# A nanobody against an aldo/keto reductase from Sphingomonadaceae

The target is an aldo/keto reductase from Sphingomonadaceae; the sequence shown may be one domain of it.

Target sequence: MRSRPLPRRSTSGLRHVDVAALYGRGLAECRAGKALSGRTDVMLSTKVGRLLISCASGAQDSGIYVDVPDVRVAFDYSYDGVMRSYEASLKRLGRAVDILYVHDIDASAHGDSTGADARIAELVDGGGWRALIELRAAGDVRAIGAGVNEVRACLRLLEVADPDLFLLAGRILCSTSRRRTTCCRAV

Starting nanobody: QVQLVESGGGLVQAGGSLRLSCAASGFTSSDYRAAWYRQAPGKEREWVAAIRIGSGYTRYADSVKGRFTISRDNAKNTVYLQMNSLKPEDTAVYYCNVLVLRGGQITGDYWGQGTQVTVSA

Co-folded model of the target and the binder:
């Protein structure tokens, strides 16, 4: 695979910042959104498929918004799960997202390759990937992919989906697609 | 001050229909996302449907696809949720949510107080 030159990272000249709902149980997204407010020179990515679910009060006014004091994390790669994850991330970030990655759809997160394959089936057959395609088609995001820790997950997803790019073990696997943007590793 | 007022909830038999309205006041924008969420007792609030006003693009949770339709009336600044073929599982408080965008920034995040929908078996 041939990769394009990586843009500079965020903060005073970097061009890509990557976060996730999981990081700091939402705090990383809140901080990134605040730091990047009004910046048009930075590509922002986050991840979907790992939901923060309120445990302390389901009736709290903001529900899944910033500063929920007691949250748990649950995997949900279905259409509804991806949309819930995306909607919540928008609110924490306070700004539009350029790239969405499916989070941790790999054996290390799901026990073994059988567990990972079941989650990939959930993503594809349960509509999560369709949600990402729709968001890209609508122009709500510019690119879609997966953030994983192993090459097998990338290869398996390529068999059943058409991702623009990957984050593999913190490293960006870039595509030379004529219509796709290659993005830098975050974190 | 922005206000969102939901209406149209009530009690209906399974298989029936209701139309929810979300009337917005206190802002005018050509680019915002309106969505319906619902929350059943003891359950987490869940996303149901959304429409992006600028593009007209609509999205639906799989549990309601084919039964619910989100739409808008630009002249009345009102978003609707037409709910057909209602099931007891649709029983919840339905909330309207509006995100106002400008230049890629969310400049407003507004919620209504909710309207109760009860579907009897």
């Amino acid at each position: 695979m041939r990769s394009r030159p990586l843009p500079r990272r965020s903060t005073s000249g970097l061009r890509h910042v990557d976060v996730a709902a999981l990081y700091g149980r939402g705090l990383a997204e809140c901080r990134a959104g605040k730091a990047l407010s009004g910046r048009t020179d930075v590509m922002l990515s986050t991840k979907v498929g790992r939901l923060l679910i309120s445990c302390a009060s389901g009736a709290q006014d903001s529900g899944i918004y910033v500063d929920v004091p007691d949250v748990r994390v649950a995997f949900d790669y279905s259409y509804d799960g991806v949309m819930r994850s995306y909607e919540a991330s928008l609110k924490r970030l306070g700004r539009a997202v350029d790239i969405l990655y499916v989070h941790d759809i790999d054996a290390s997160a799901h026990g073994d390759s059988t567990g990972a394959d079941a989650r990939i089936a959930e993503l594809v057959d349960g509509g999560g990937w369709r949600a990402l395609i729709e968001l890209r088609a609508a122009g709500d995001v510019r690119a879609i992919g997966a953030g994983v820790n192993e090459v097998r997950a990338c290869l398996r997803l390529l068999e059943v989906a058409d991702p623009d790019l990957f984050l593999l073990a913190g490293r960006i696997l870039c595509s030379t697609s004529r219509r796709r943007t290659t993005c830098c590793r975050a974190v | 001050q922005v206000q969102l007022v939901e209406s149209g909830g009530g009690l209906v038999q399974a298989g029936g229909s209701l139309r929810l309205s979300c009337a917005a006041s206190g802002f005018t924008s050509s680019d915002y996302r309106a969505a319906w969420y619902r929350q059943a007792p003891g359950k987490e609030r869940e996303w149901v449907a959304a429409i992006r006003i600028g593009s007209g693009y609509t999205r639906y949770a799989d549990s309601v696809k084919g039964r619910f339709t989100i739409s808008r009336d630009n002249a009345k600044n009102t978003v609707y949720l037409q709910m057909n073929s209602l099931k007891p599982e649709d029983t919840a408080v339905y909330y309207c949510n509006v995100l106002v965008l400008r230049g890629g920034q969310i400049t407003g995040d507004y919620w209504g107080q909710g309207t109760q929908v009860t579907v009897s078996a």

Structures and outcomes alike were computed, by comparing how a structure prediction model rated each interface, and none of them was measured.

## CDR2 and the far end of CDR3

The first step combined two edits to the nanobody, Y57L in CDR2 and G104R in CDR3 (residues are numbered sequentially along each chain). The pair outperformed the starting design in silico and became the best design so far. Position 57 changed little in its contacts: Tyr57 had packed against the target's Ala138, on a helix, and Leu57 did the same. Position 104 changed more. Gly104 had offered only a backbone-to-backbone hydrogen bond with the target's Ala96, in a loop. Arg104 kept that bond, packed on Ala96 and formed a salt bridge with the target's Asp98, although it also sat near the like-charged Arg95. Nearby, the side chain of the binder's Gln105 gained a hydrogen bond to the backbone of the target's Gly94. The new salt bridge is a plausible source of the gain, but the edits came together, so this step alone cannot divide the credit.

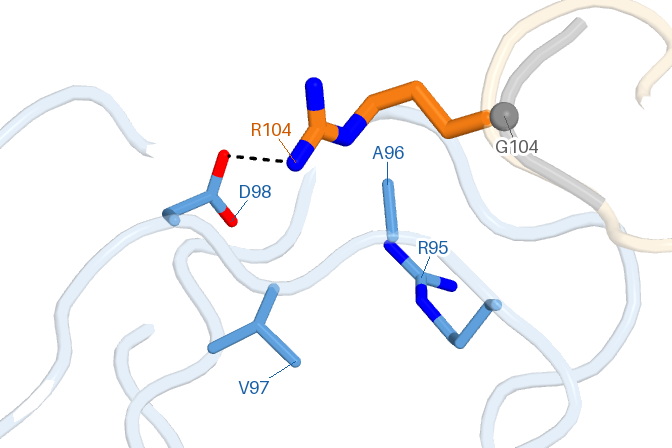
Close-up of G104R, with the old side chain in gray, the new one in orange and the target's Arg95, Ala96, Val97 and Asp98 in blue. These views use one predicted model apiece and draw its polar contacts as dashes; the text goes by what most predictions agree on, which may be fewer bonds.

## CDR3 over the target's Leu90 helix and Ala96 loop

The next step paired L99R with I106T, both in CDR3. The combination was predicted to be severely damaging, so the best design so far stayed as it was. Before the edits, Leu99 packed against the target's Leu90, on a helix. Ile106 packed on Leu90 as well as on Gly94 and Arg95 in the adjoining loop, and its backbone shared a hydrogen bond with that of Gly94. With Arg99 and Thr106 the model did not settle on a reliable placement, so there are no new contacts to interpret. Both edits replaced a greasy side chain with a more polar one, which probably suits the nonpolar surface of Leu90 poorly. Which of the two did more harm cannot be told.

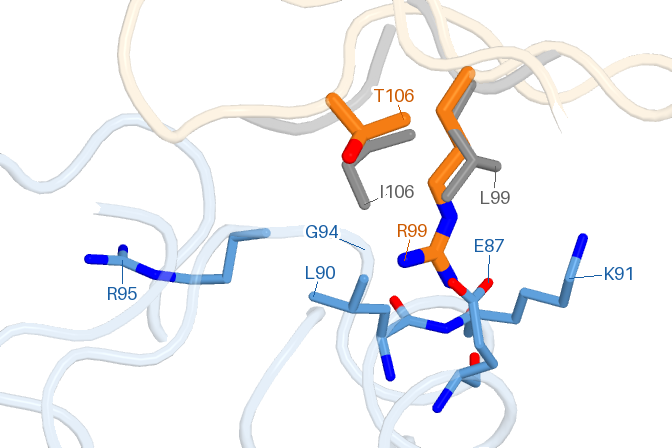
Close-up of L99R and I106T, with the variant laid onto the earlier design's pose and the target's Glu87, Leu90, Lys91, Gly94 and Arg95 shown.

The following step made a single edit, N97G, at the start of CDR3. Predicted affinity decreased sharply, and the edit was not kept. Asn97 had made a hydrogen bond to the target's Lys91, on the same helix as Leu90. Glycine has no side chain with which to replace that bond, and the model gave no dependable pose for the variant. The lost bond is a likely contributor, though one hydrogen bond seems a thin explanation for so large a drop.

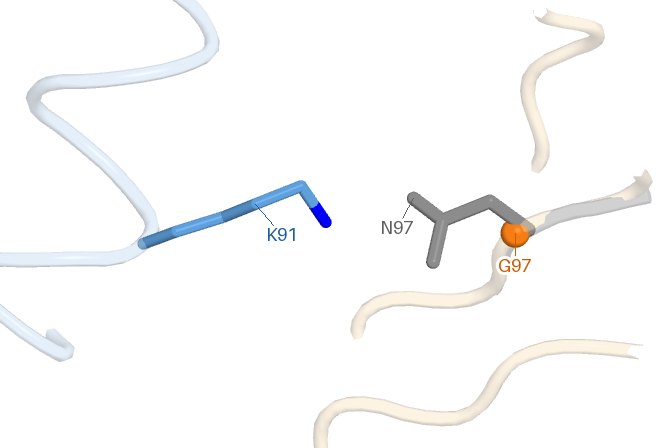
Close-up of N97G beside the target's Lys91.

Next came L101F, in the middle of CDR3. This edit was predicted to improve binding, and it was carried forward into the best design so far. Leu101 had made no lasting contact with the target. Phe101 packed against Ala96, the small loop residue that Arg104 also touches. The larger, aromatic side chain probably covers nonpolar surface that leucine left open.

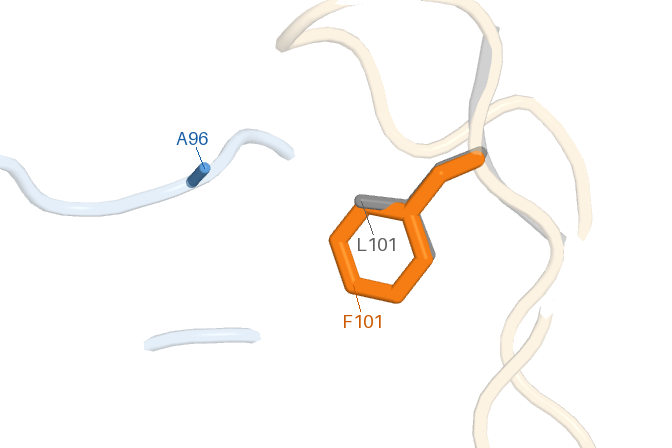
Close-up of L101F beside the target's Ala96.

## CDR2 position 59 and the middle of CDR3

The next step was R59S, in CDR2. The serine variant was predicted to bind better, and it was also carried forward. On a simple count of contacts this is surprising. Arg59 had packed on the target's Met83 and formed a salt bridge with Asp140, whereas Ser59 made only slight contact with Tyr79, Met83 and Glu134. The clearest change for the better lay elsewhere: the binder's Arg33, in CDR1, now packed on the target's Tyr86 and no longer sat close to the like-charged Lys91. Easing that repulsion may have helped, but the contacts do not fully account for the improvement.

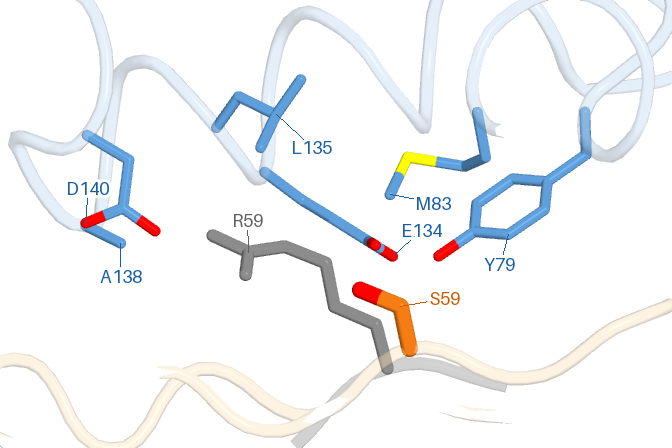
Close-up of R59S with the target's Tyr79, Met83, Glu134, Leu135, Ala138 and Asp140.

Position 101 was then edited again, this time as F101N. The change was predicted to impair binding badly, and Phe101 stayed. Phe101 had been packing on the target's Ala96. Asparagine is smaller and polar, so it probably cannot provide the same nonpolar cover. The model found no trustworthy pose for the variant, which leaves its actual contacts unknown.

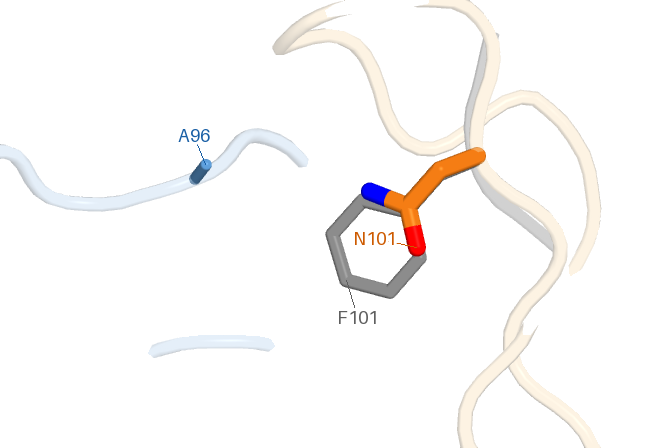
Close-up of F101N beside the target's Ala96.

## The charged helix face around Glu87 and Lys91

The next step joined R33V in CDR1 to I106D in CDR3. Together they underperformed by a wide margin in silico, and the best design so far was unchanged. Arg33 had packed on the target's Tyr86 and Glu87 and formed a salt bridge with Glu87. Ile106 still held its place against Leu90, Gly94 and Arg95, including the backbone hydrogen bond with Gly94. Valine cannot pair with the charge on Glu87, and aspartate would bring a charge to the nonpolar side of Leu90; either could plausibly hurt. No firm pose emerged, and the step does not separate the two effects.

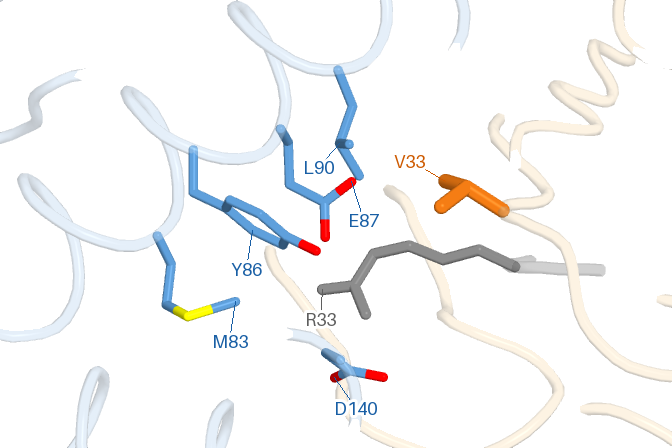
Close-up of R33V with the target's Met83, Tyr86, Glu87, Leu90 and Asp140.

D109K, near the end of CDR3, followed. It was predicted to be tolerated, with binding about level with the best design so far, so it was not adopted. Asp109 had formed a salt bridge with the target's Lys91. Swapping in a lysine put two positive charges together, yet Lys109 packed on Lys91 and its side chain made a hydrogen bond to that residue's backbone. Elsewhere, the binder's Tyr37 gained a hydrogen bond to Lys91, and its Glu44 packed on Ile53 and Ser54. These new contacts may have offset the lost salt bridge.

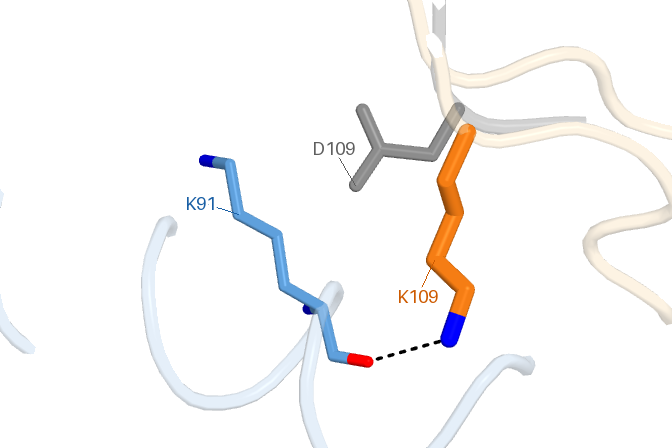
Close-up of D109K beside the target's Lys91.

## CDR2 and CDR1 against the helices

The next step returned to CDR2 with S59H. Its predicted effect was close to nil, and Ser59 was retained. Where serine had made only light contact, His59 formed hydrogen bonds to the target's Tyr79 and Glu134 and packed on Met83 and Glu134. The side chain of the binder's Glu44 also gained a hydrogen bond to the backbone of Ser54. Against this, the binder's Ser55 lost its packing on Ala138 and its hydrogen bond to Asp140, and Leu57 lost its packing on Leu135. The local gains and the losses nearby probably cancelled out.

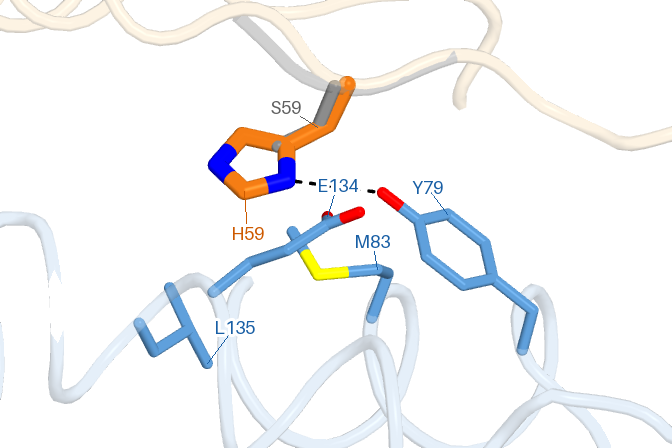
Close-up of S59H with the target's Tyr79, Met83, Glu134 and Leu135.

R33S, in CDR1, came next. Predicted affinity fell steeply, and Arg33 was kept. The arginine had paired with Glu87 and packed on Tyr86 and Glu87. In the variant the whole nanobody was placed differently on the target, and Ser33 instead made a hydrogen bond to Asp125 and packed against it. Serine is short and uncharged, so it cannot replace the salt bridge with Glu87, and losing that anchor may have favored the shift. Because the pose moved, a contact-by-contact comparison says little more.

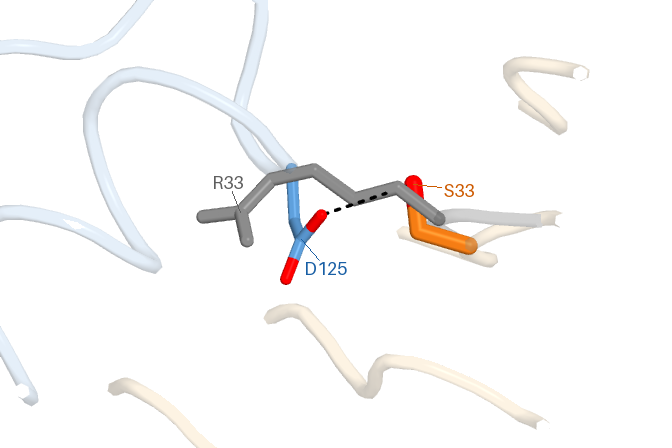
Close-up of R33S beside the target's Asp125, with the old binder laid onto the new pose.

The following step, I106Q, tested one edit at this CDR3 position by itself. It was predicted to be strongly damaging and was set aside. Ile106 had packed on Leu90, Gly94 and Arg95; Gln106 packed only on Gly94, and the backbone hydrogen bond with Gly94 was gone. Several contacts farther away disappeared too: Arg33 on Tyr86, Ser55 with Asp140, and Leu57 on Leu135. Glutamine is similar in reach but polar, which suggests that this pocket-side contact depends on a nonpolar side chain.

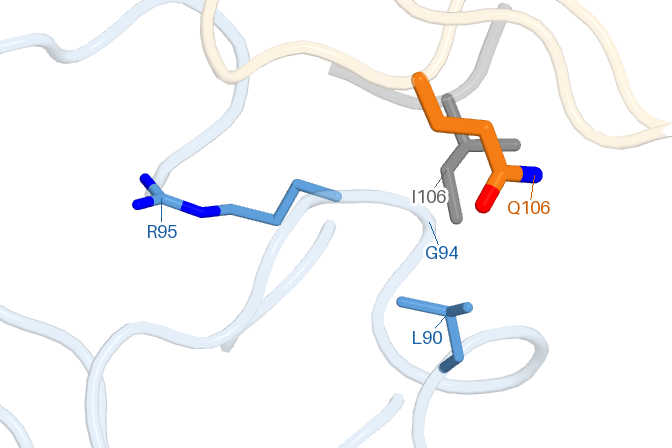
Close-up of I106Q with the target's Leu90, Gly94 and Arg95.

Position 33 was then edited more conservatively, as R33K. The lysine variant was predicted to bind worse, a plain loss but a smaller one than serine's at the same position. Arginine therefore remained. Lys33 kept the salt bridge with Glu87 but lost the packing on Tyr86 and Glu87. The binder's Glu44 gained a side-chain hydrogen bond to the backbone of Ser54, and its Asp62 gained a salt bridge with Arg130. Meanwhile, Ser55 lost its hydrogen bond to Asp140, and Leu57 its packing on Glu134 and Leu135. Positive charge alone seems insufficient here; arginine's broader, flat side chain probably matters as well.

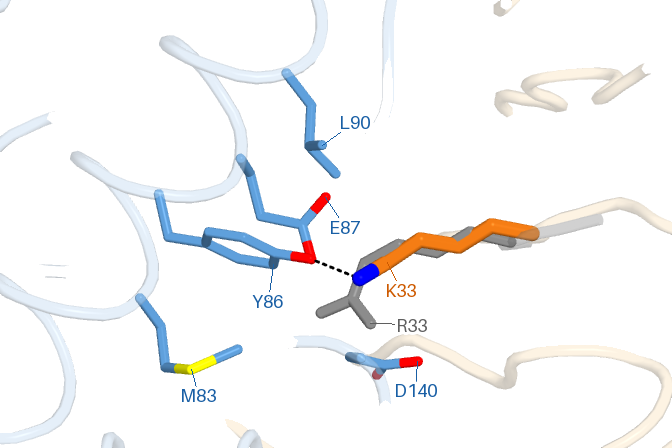
Close-up of R33K with the target's Met83, Tyr86, Glu87, Leu90 and Asp140.

## CDR3 at the Ala96–Asp98 loop

The next step was R104W, in CDR3. It underperformed heavily in silico and was not carried forward. Arg104 had packed on Ala96, formed a salt bridge with Asp98 and shared a backbone hydrogen bond with Ala96, despite lying near the like-charged Arg142. Trp104 kept the backbone bond and the packing on Ala96, and it added packing on Thr40. It could not keep the salt bridge. Two contacts elsewhere were also lost, Arg33 on Tyr86 and Leu57 on Leu135. Extra aromatic surface apparently did not make up for the missing positive charge.

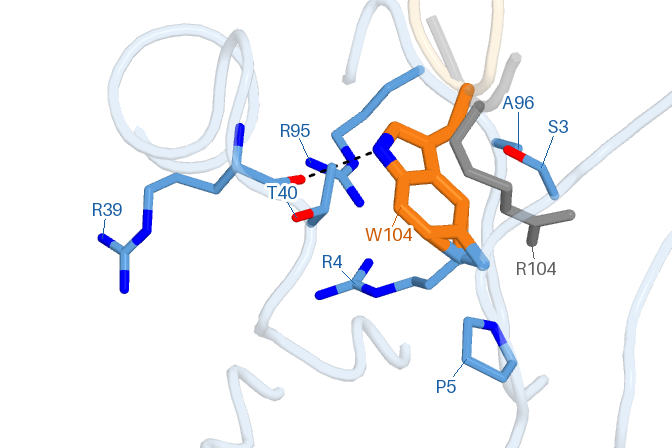
Close-up of R104W with the target's Ser3, Arg4, Pro5, Arg39, Thr40, Arg95 and Ala96.

R104G then put the starting residue back at this position alone. Binding was predicted to be worse, though not as severely as with tryptophan, and Arg104 was kept. Gly104 retained the backbone hydrogen bond with Ala96 but had no side chain to pack there or to pair with Asp98, and Arg33 lost its packing on Tyr86. This isolates position 104: in the improved design, arginine is predicted to be worth more than glycine, most likely because of its charge opposite Asp98.

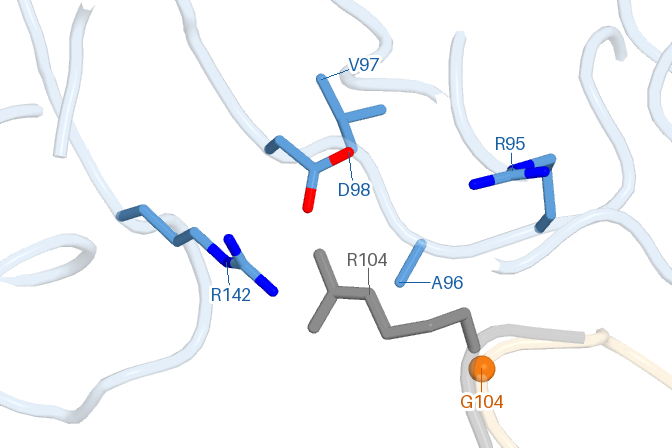
Close-up of R104G with the target's Arg95, Ala96, Val97, Asp98 and Arg142.

The next step, F101L, likewise restored the starting residue at one position. It was predicted to be highly damaging, and Phe101 stayed in the best design so far. Leu101 again had no lasting contact with the target, so the packing on Ala96 was lost. Arg33 also lost its packing on Tyr86, Ser55 its hydrogen bond to Asp140, and Leu57 its packing on Leu135. Leucine is nonpolar too, so greasiness alone seems not to be enough; the size or aromatic character of phenylalanine probably matters.

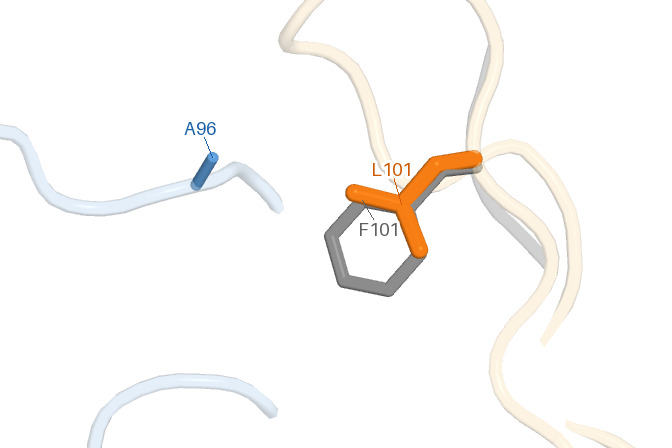
Close-up of F101L beside the target's Ala96.

## CDR2 and CDR3 revisited

The next step combined L57N in CDR2 with I106R in CDR3. The pair was predicted to impair binding greatly and was rejected. Leu57 had packed on the target's Glu134, Leu135 and Ala138, while Ile106 had kept its contacts with Leu90, Gly94 and Arg95. Both edits gave up a nonpolar side chain, and Arg106 would also bring positive charge near Arg95. The model reached no convincing pose. The earlier loss with glutamine makes position 106 a likely contributor, but the share due to Asn57 is unknown.

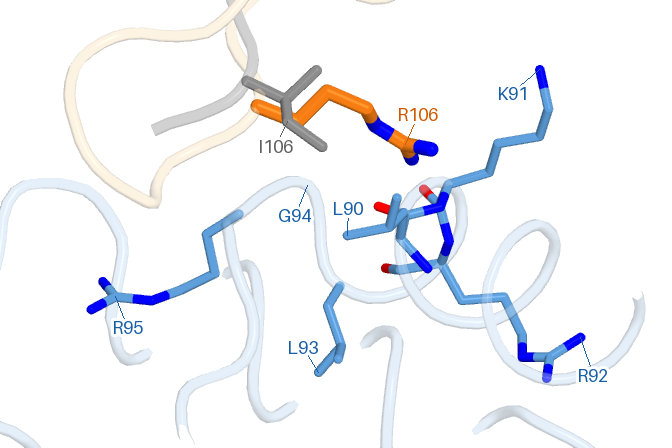
Close-up of I106R, with the variant laid onto the earlier design's pose and the target's Leu90, Lys91, Arg92, Leu93, Gly94 and Arg95 shown.

Another pair followed, S59I in CDR2 with R104T in CDR3. Predicted affinity decreased markedly, and neither edit was adopted. Ser59 had only grazed Tyr79, Met83 and Glu134, whereas Arg104 had packed on Ala96 and bridged to Asp98. Threonine carries no charge, so it cannot restore that salt bridge, which fits the losses seen with tryptophan and glycine. No reliable pose was available, and the effect of Ile59 cannot be separated out.

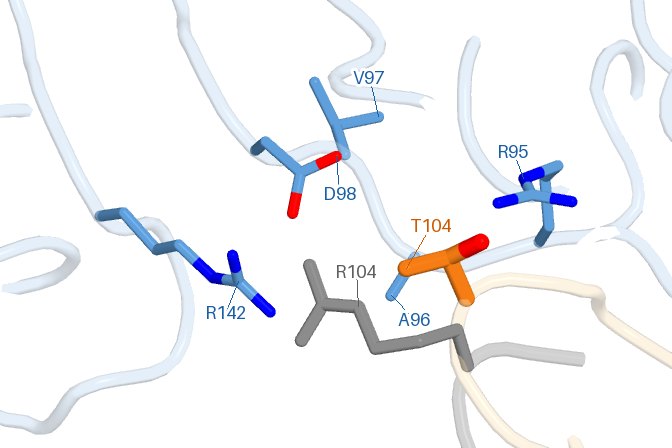
Close-up of R104T, with the variant laid onto the earlier design's pose and the target's Arg95, Ala96, Val97, Asp98 and Arg142 shown.

N97E returned to the start of CDR3. It was predicted to be neutral, and Asn97 was kept. Glu97 replaced the hydrogen bond to Lys91 with a salt bridge and packing on the same residue, and Tyr37 gained a hydrogen bond to Lys91. However, Glu97 also sat near the like-charged Glu87, and the binder's Asp109 lost its own salt bridge with Lys91. The stronger charge pairing at one position was probably balanced by these costs.

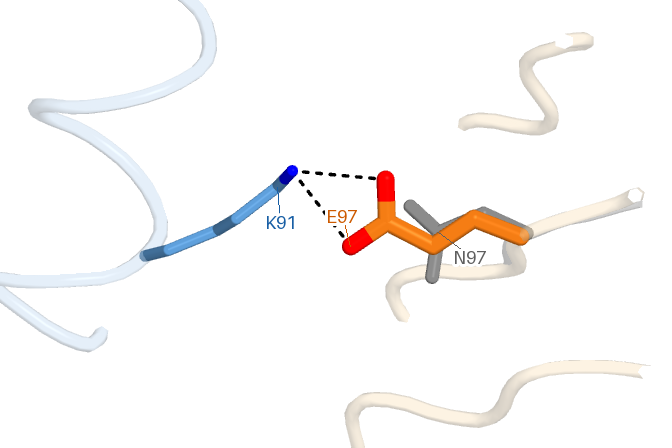
Close-up of N97E beside the target's Lys91.

The best design overall carries Y57L, R59S, L101F and G104R, and it is predicted to bind far better than the starting nanobody.

Best design: QVQLVESGGGLVQAGGSLRLSCAASGFTSSDYRAAWYRQAPGKEREWVAAIRIGSGLTSYADSVKGRFTISRDNAKNTVYLQMNSLKPEDTAVYYCNVLVFRGRQITGDYWGQGTQVTVSA

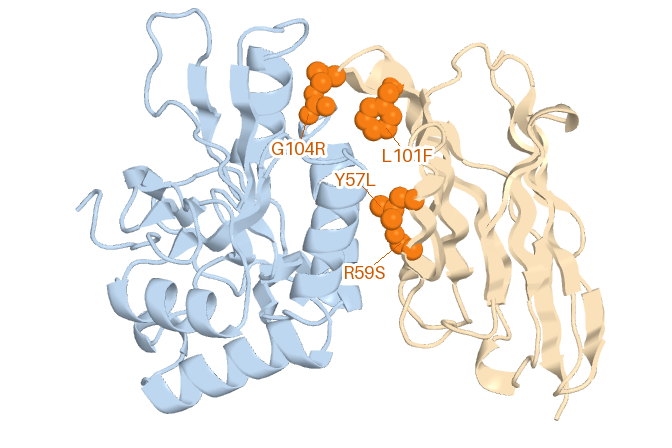
The whole complex of the best design, with the target in pale blue, the binder in pale orange and the side chains that differ from the start as orange spheres.

## What this target wants from a binder

The predictions favor a binder that pairs charges at the edges of the site and places nonpolar side chains between them.

At position 33, they favor arginine, which both pairs with the target's Glu87 and packs on Tyr86 and Glu87. Lysine kept the charge but scored lower, and serine fared much worse. At position 104, arginine is again favored, here facing Asp98. Neither glycine nor tryptophan matched it, even though both kept the backbone bond to Ala96.

Position 106 calls for a nonpolar side chain against Leu90, Gly94 and Arg95. Isoleucine was the best residue tried. Glutamine was strongly unfavorable on its own, and threonine, aspartate and arginine each appeared in pairs that failed badly in the predictions. Position 101 favors phenylalanine against Ala96, with both leucine and asparagine much less suitable.

Position 97 needs a side chain that can engage Lys91. Asparagine and glutamate were predicted to be about equal, while glycine was poor. Position 109, which meets the same lysine, is more forgiving: aspartate and lysine came out level.

In CDR2, position 59 did better with serine than with arginine, and histidine matched serine, so more contacts there did not bring a predicted gain. Leucine at 57 packs well on the helix carrying Leu135 and Ala138, but it was never tested alone, so its own value remains open. The same caution applies to Leu99, which was changed only alongside Ile106.

The main things to avoid are polar or charged replacements at 106, loss of the positive charge at 33 or 104, and loss of the aromatic ring at 101. Edits that add contacts locally also deserve a check for contacts lost elsewhere, especially those made by Arg33, Ser55 and Leu57.